The nanobody covered a mostly helical surface of an excisionase family DNA binding domain-containing protein from Erysipelotrichales, a patch of hydrophobic side chains bordered by charged ones. All structures and changes in binding described here were computed, and none was measured.

Target sequence: MAKKILLRASDVAEMLDVSISKAYKIIHEANEKLEKMNKLTIRGRIPYEYLNDILYFSESKVNKEDE

Starting nanobody: QVQLQESGGGLVQAGGSLRLSCAASGNIDTILSMGWYRQAPGKEREFVAAINRQGNTNYADSVKGRFTISRDNAKNTVYLQMNSLKPEDTAVYYCASNGGLYWGQGTQVTVSS

Co-folded model of the target and the binder:
Amino acid sequence: MAKKILLRASDVAEMLDVSISKAYKIIHEANEKLEKMNKLTIRGRIPYEYLNDILYFSESKVNKEDE
Amino acid sequence: QVQLQESGGGLVQAGGSLRLSCAASGNIDTILSMGWYRQAPGKEREFVAAINRQGNTNYADSVKGRFTISRDNAKNTVYLQMNSLKPEDTAVYYCASNGGLYWGQGTQVTVSS
């Protein structure tokens, strides 16, 4: 199993230059999507690779077969 | 929730140009990036272009030099300028946010030979 780097809201806020409140919203929405894809999530955390996929529309771990 | 509305699709001759638009509404504060995918009949959906809040862009190799993505922050709208269109660009073009968290309904682009 590949090692994951998990970011906290403070990490996301600093990385993206957004408020902590906005960072929590971002993490929440991303994790809701992952859960709908039957992927494990940790509340208040987001995998760095998934955040990077969001920022650049890359396909590191997203299965496009869904829906 | 985020709603995405595409426009600008249609029929165009090879060598021609089209400009697609995608307007975002709803909880737009959480949008980090917007972009385009496309899907031709019988093919997998493929990435086309994206732009993020920092202004970084990403393009599929097949469209580099022909397509340009841009953003109007005031209108929460992204544009895809498609030049030098080829029949193989024919597809339904989907606007997406955050790499696919939210999707538009798609707009048909047909490039005649």

Residues are numbered sequentially along each chain, not by an antibody scheme. At the start, CDR1 lay against target K22, K25, I26 and E29 and reached the hydrophobic L16, I54 and L55. CDR2 followed target L55 and Y56, while framework and CDR residues surrounded target F57, a loop residue. Each design was made from the best one so far, called the template, and compared with it.

## Design 1: T30D/G99F

T30D/G99F was predicted to be highly detrimental to binding, and no reliable complex emerged. In CDR1, T30 had rested against target K25 and I26 and hydrogen-bonded to target E29, which an aspartate would probably repel. In CDR3, G99 had only grazed target D53, I54 and F57. Either mutation could have caused the loss.

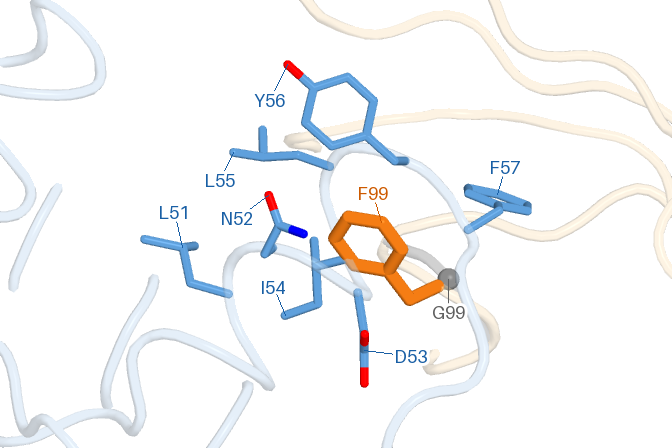
G99F overlaid on the template's pose near target D53, I54 and F57, with the old side chain gray, the new one orange and target residues blue. Dashes in these pictures mark polar contacts in a single prediction; some don't hold up in repeat predictions, and the text doesn't count them.

## Design 2: D29Y/G99N

Given D29Y/G99N, the binder was expected to bind better. Y29 kept the CDR1 contact with target K22 and extended it to K25. N99 hydrogen-bonded to the backbone of target D53 and S58 and lay against F57, and the binder backbone at 99 and 100 bonded to target K33. An asparagine amide suits exposed backbone, which may explain part of the gain, although the mutations were not separated. Both entered the template.

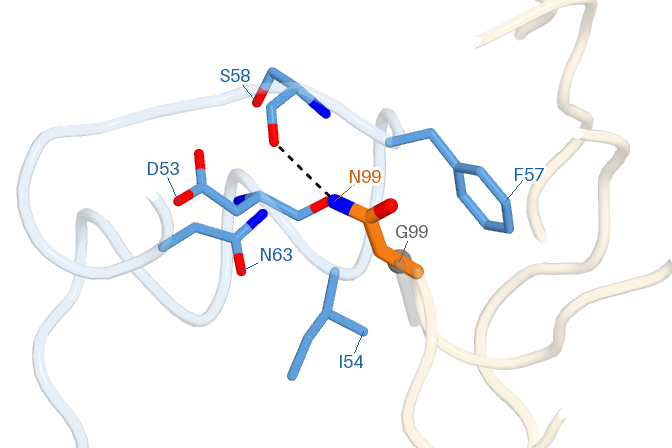
G99N beside target D53, I54, F57 and S58.

## Design 3: N99P

N99P yielded a binder predicted to grip far less firmly than the template, with no dependable placement on the target. Proline lacks the amide side chain for bonding to the backbone of target D53 and S58, and its ring may also have constrained CDR3.

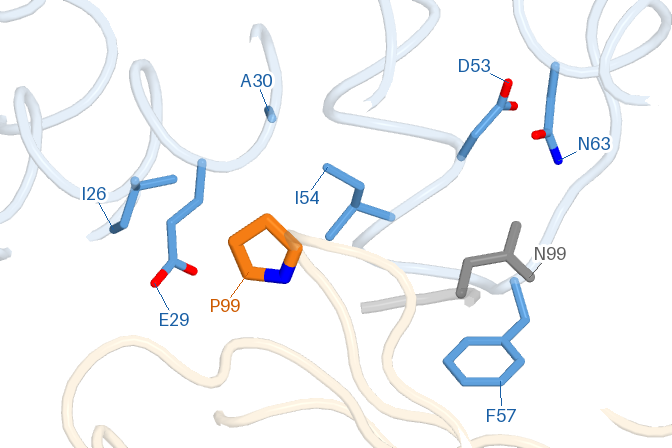
N99P superimposed on the template's pose near target D53, I54 and F57.

## Design 4: N98V

With N98V, predicted binding went down sharply, and the complex became uncertain. N98 in CDR3 had leaned on target I54. Valine might seem a natural partner for isoleucine, so that contact does not explain the result. The loop may have needed a polar or unbranched residue here.

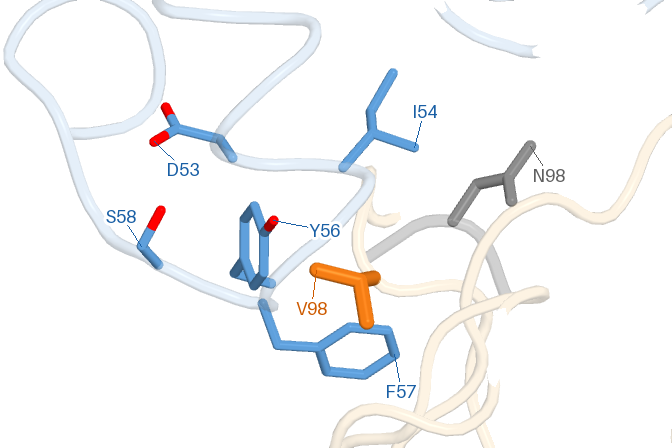
N98V overlaid on the template's pose near target D53, I54 and F57.

## Design 5: G100N/L101F

G100N/L101F was strongly detrimental to computed binding and left no trustworthy pose. The backbone of binder G100 had bonded to target K33, while L101 lay against target E29 and K33. Losing glycine's flexibility or adding a rigid ring could each have disturbed this part of CDR3.

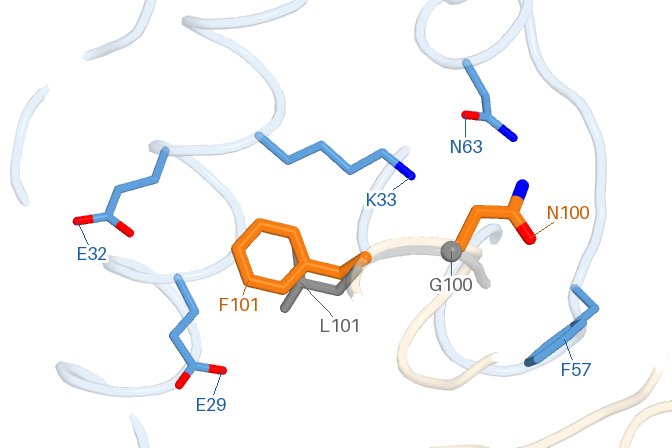
G100N/L101F placed on the template's pose beside target E29, E32 and K33.

## Design 6: N98I/L101E

A binder carrying N98I/L101E was likely to bind far worse, and its position on the target was unresolved. Isoleucine put another branched hydrophobic side chain at 98, next to target I54, echoing N98V. Glutamate at 101 might have paired with target K33, but would also have sat near the like charge of target E29.

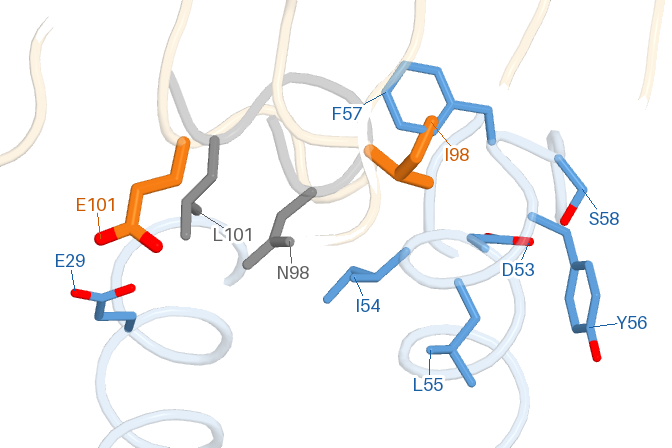
N98I/L101E overlaid on the template's pose near target E29, I54 and F57.

## Design 7: A50V

A50V gave a much weaker predicted grip than the template, without a credible bound arrangement. A50 in CDR2 had helped enclose target F57, along with binder Y37, F47 and A96. Valine's extra methyl groups probably took up room that the ring needed.

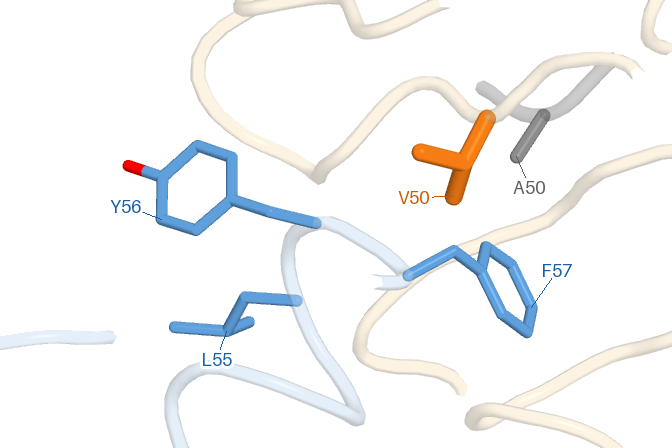
A50V next to target L55, Y56 and F57.

## Design 8: N56Y/N99G

For N56Y/N99G, modelled binding fell steeply, and no convincing complex formed. Binder N56 in CDR2 had rested against target Y56, and N99G removed the side chain that reached the backbone of target D53 and S58. The starting design had bound in the model with G99, so the bulk of the new tyrosine may have contributed too.

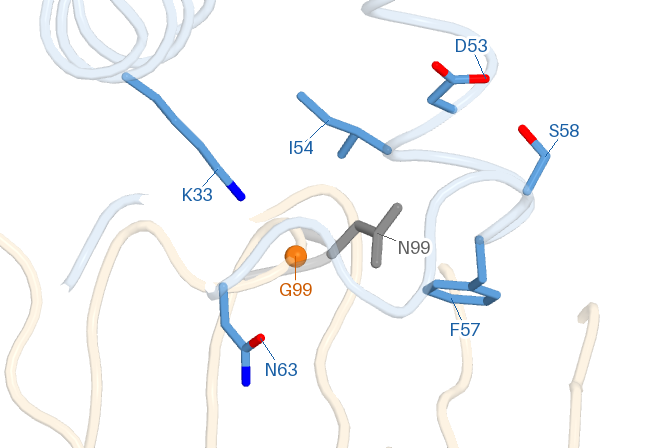
N99G near target K33, D53, F57 and S58.

## Design 9: Y29D/N99Y

Y29D/N99Y was predicted to harm binding severely, leaving the pose in doubt. It removed the ring that had lain along target K22 and K25 and replaced the bonding amide at 99. Since D29 restored the starting residue, this design differed from the start only by tyrosine at 99, which suggested that a large ring fitted poorly there.

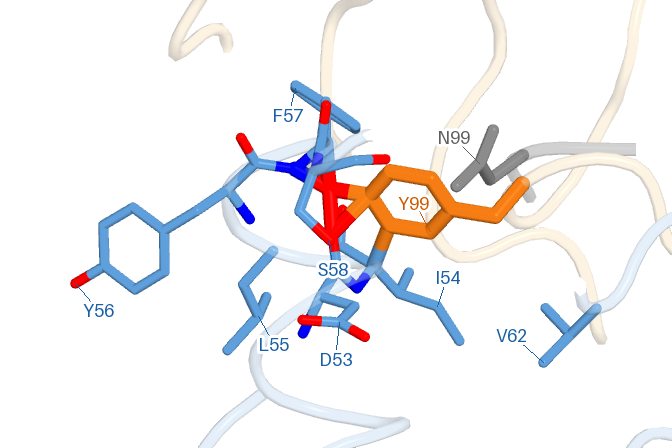
N99Y beside target D53, I54, F57 and S58.

## Design 10: R53I/Q54L

With R53I/Q54L in CDR2, the nanobody was expected to bind better. R53 had made no lasting contact in the template, and Q54 had only brushed target M15 and Y56. Now binder L54 settled against target L16, which I53 also touched lightly. Nonpolar side chains plausibly suited this hydrophobic edge, though neither mutation could be credited alone. Both were carried forward.

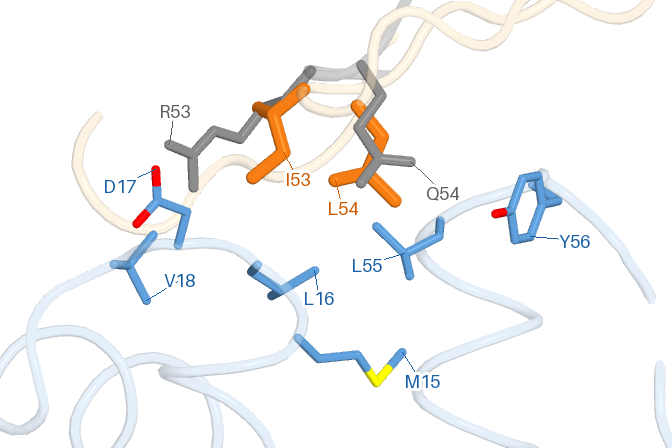
R53I/Q54L near target M15, L16, V18 and Y56.

## Design 11: L54Y/N99L

L54Y/N99L produced a binder modelled to hold on far less firmly than the template. Binder Y54 lay against target L55 and Y56 instead of L16. L99 touched target D53, I54, F57 and V62 but gave up the hydrogen bonds to the target backbone. Binder Y29 and I53 gained contacts, while Y37 lost target F57, S33 lost target L55, and N58 lost its bond to target Y56. The added hydrophobic contact apparently did not make up for these losses.

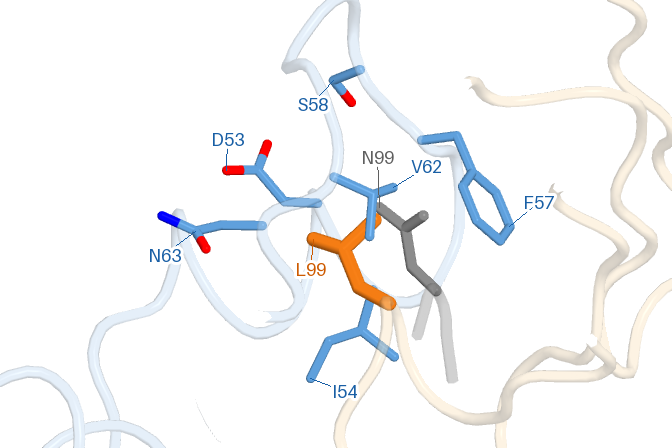
N99L among target D53, I54, F57 and V62.

## Design 12: I28T/N99P

On I28T/N99P, predicted binding dropped a long way. Position 28 in CDR1 had no persistent target contact with either residue. P99 sat against target I54 and F57 without bonding to the backbone of D53 and S58, and binder L32 lost target L55. New contacts from binder I53 to target L16 and from binder N56 to target Y56 did not compensate. Given design 3, proline was the likelier cause.

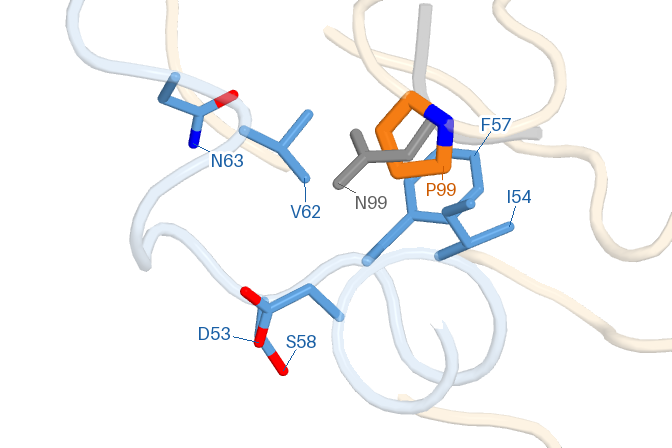
N99P near target D53, I54, F57 and S58.

## Design 13: L32I

L32I was beneficial for predicted binding. This CDR1 position met target L16, I26, I54 and L55 both before and after, so isoleucine may simply have fitted that hydrophobic cluster better. Elsewhere, binder N56 gained a hydrogen bond to target Y56, and N99 gained contact with target I54. The template took on I32.

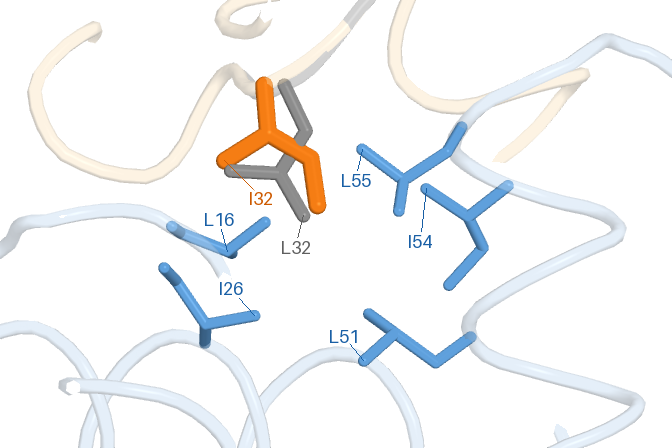
L32I among target L16, I26, I54 and L55.

## Design 14: I32L/L54I

Given I32L/L54I, the binder was expected to bind much worse. L32 kept the same partners, but the contacts gained in design 13 disappeared. Isoleucine at binder position 54 only skimmed target L16, where leucine had sat snugly. The reversion was already known to be unfavorable in the predictions, and branching nearer the backbone at 54 probably added to the cost.

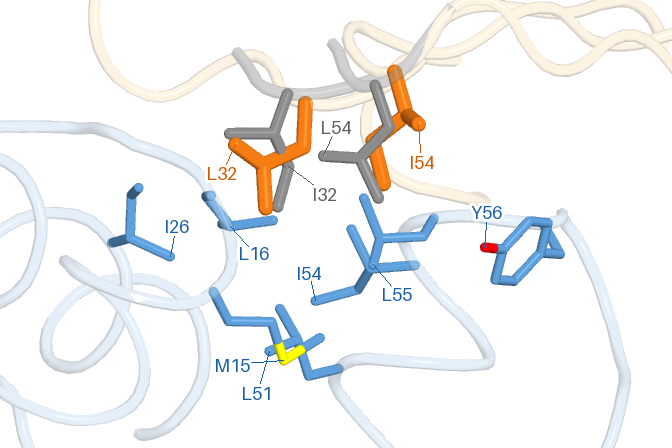
I32L/L54I with target L16, I26, I54, L55 and Y56.

## Design 15: Y29F/I32L

Y29F/I32L made a binder with a weaker predicted grip than the template. F29 kept the backbone hydrogen bond to target K22 that Y29 made in this template, and L32 kept its hydrophobic partners, but binder N99 no longer rested against target D53 and I54. The reversion at 32 might account for the decline, leaving the value of the tyrosine hydroxyl unsettled.

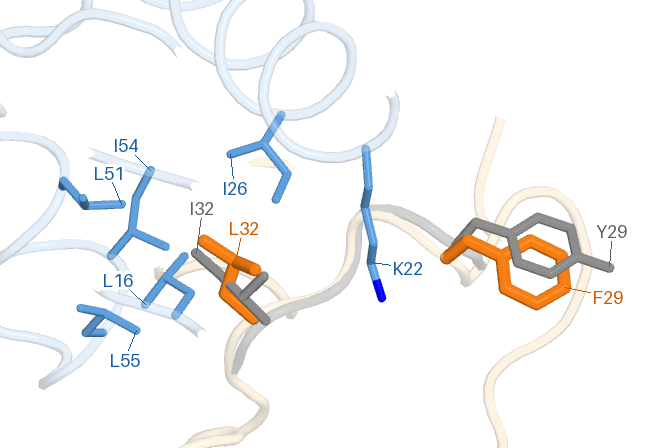
Y29F/I32L near target L16, K22, I26 and L55.

## Design 16: T30K/S33M

With T30K/S33M, computed binding went down heavily, and the binder had no well-defined pose. T30 had hydrogen-bonded to target E29, while S33, also in CDR1, had bonded to the backbone of target I54 beside L55 and F57. Lysine could in principle pair with E29, but both mutations swapped a small hydroxyl side chain for a long one, probably crowding the interface.

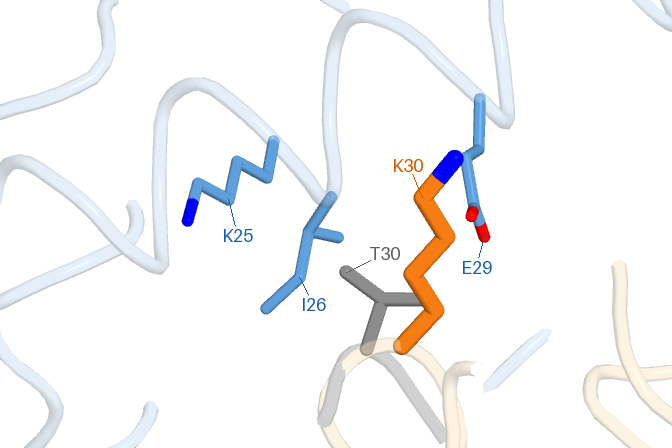
T30K superimposed on the template's pose near target K25, I26 and E29.

## Design 17: I53Y/N58G

I53Y/N58G was very detrimental to modelled binding. Y53 made fuller contact with target L16 and L55 than isoleucine had, and bonded to the L16 backbone. G58, however, lost the hydrogen bond from CDR2 to the backbone of target Y56. Binder S33 and N52 lost their packing against target L55, and Y37 lost target F57, though N52 now touched it. Loss of the N58 bond plausibly loosened the center, as it may have in design 11, but the tyrosine was not tested alone.

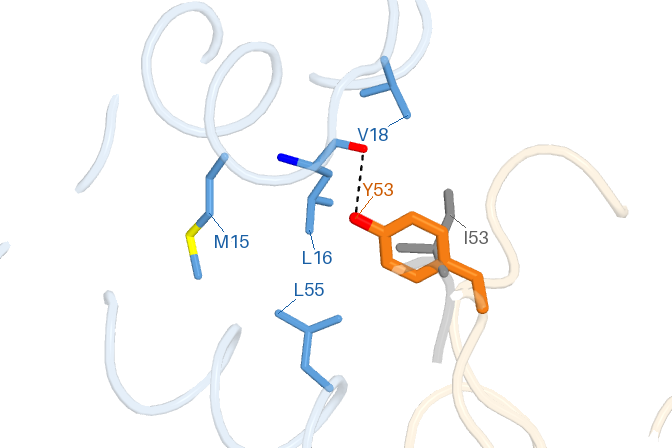
I53Y beside target M15, L16, V18 and L55.

## The resulting binder

The best design was design 13, carrying D29Y/L32I/R53I/Q54L/G99N. It was predicted to bind far better than the start, with a confidently modelled interface.

Final sequence: QVQLQESGGGLVQAGGSLRLSCAASGNIYTIISMGWYRQAPGKEREFVAAINILGNTNYADSVKGRFTISRDNAKNTVYLQMNSLKPEDTAVYYCASNNGLYWGQGTQVTVSS

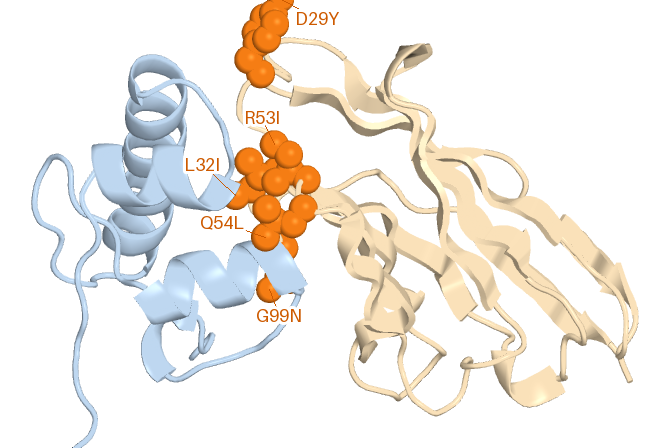
The final complex, with the target pale blue, the binder pale orange and side chains that differ from the start as orange spheres.

The predictions favored a close hydrophobic fit. Isoleucine did better than leucine at binder position 32, against target L16, I26, I54 and L55, and the best design covered target L16 with leucine at 54, next to I53. Target F57 was enclosed by binder Y37, F47, A50 and A96, where even valine at 50 appeared too large.

Around this core, the predictions favored compact polar residues that bond to the target backbone: binder S33 to target I54, N52 to L55, N58 to Y56, and N99 to D53 and S58. At the charged rim, the best design kept binder Y29 by target K22, T30 bonded to target E29, and G100 and L101 against target K33.

The changes to avoid, on these predictions, were branched hydrophobic residues at 98 and proline or bulky residues at 99. Designs with charge at 30, a longer side chain at 33 or glycine at 58 also fared poorly, though each carried a second mutation. Extra contact was generally not favored when hydrogen bonds to the target backbone were lost with it.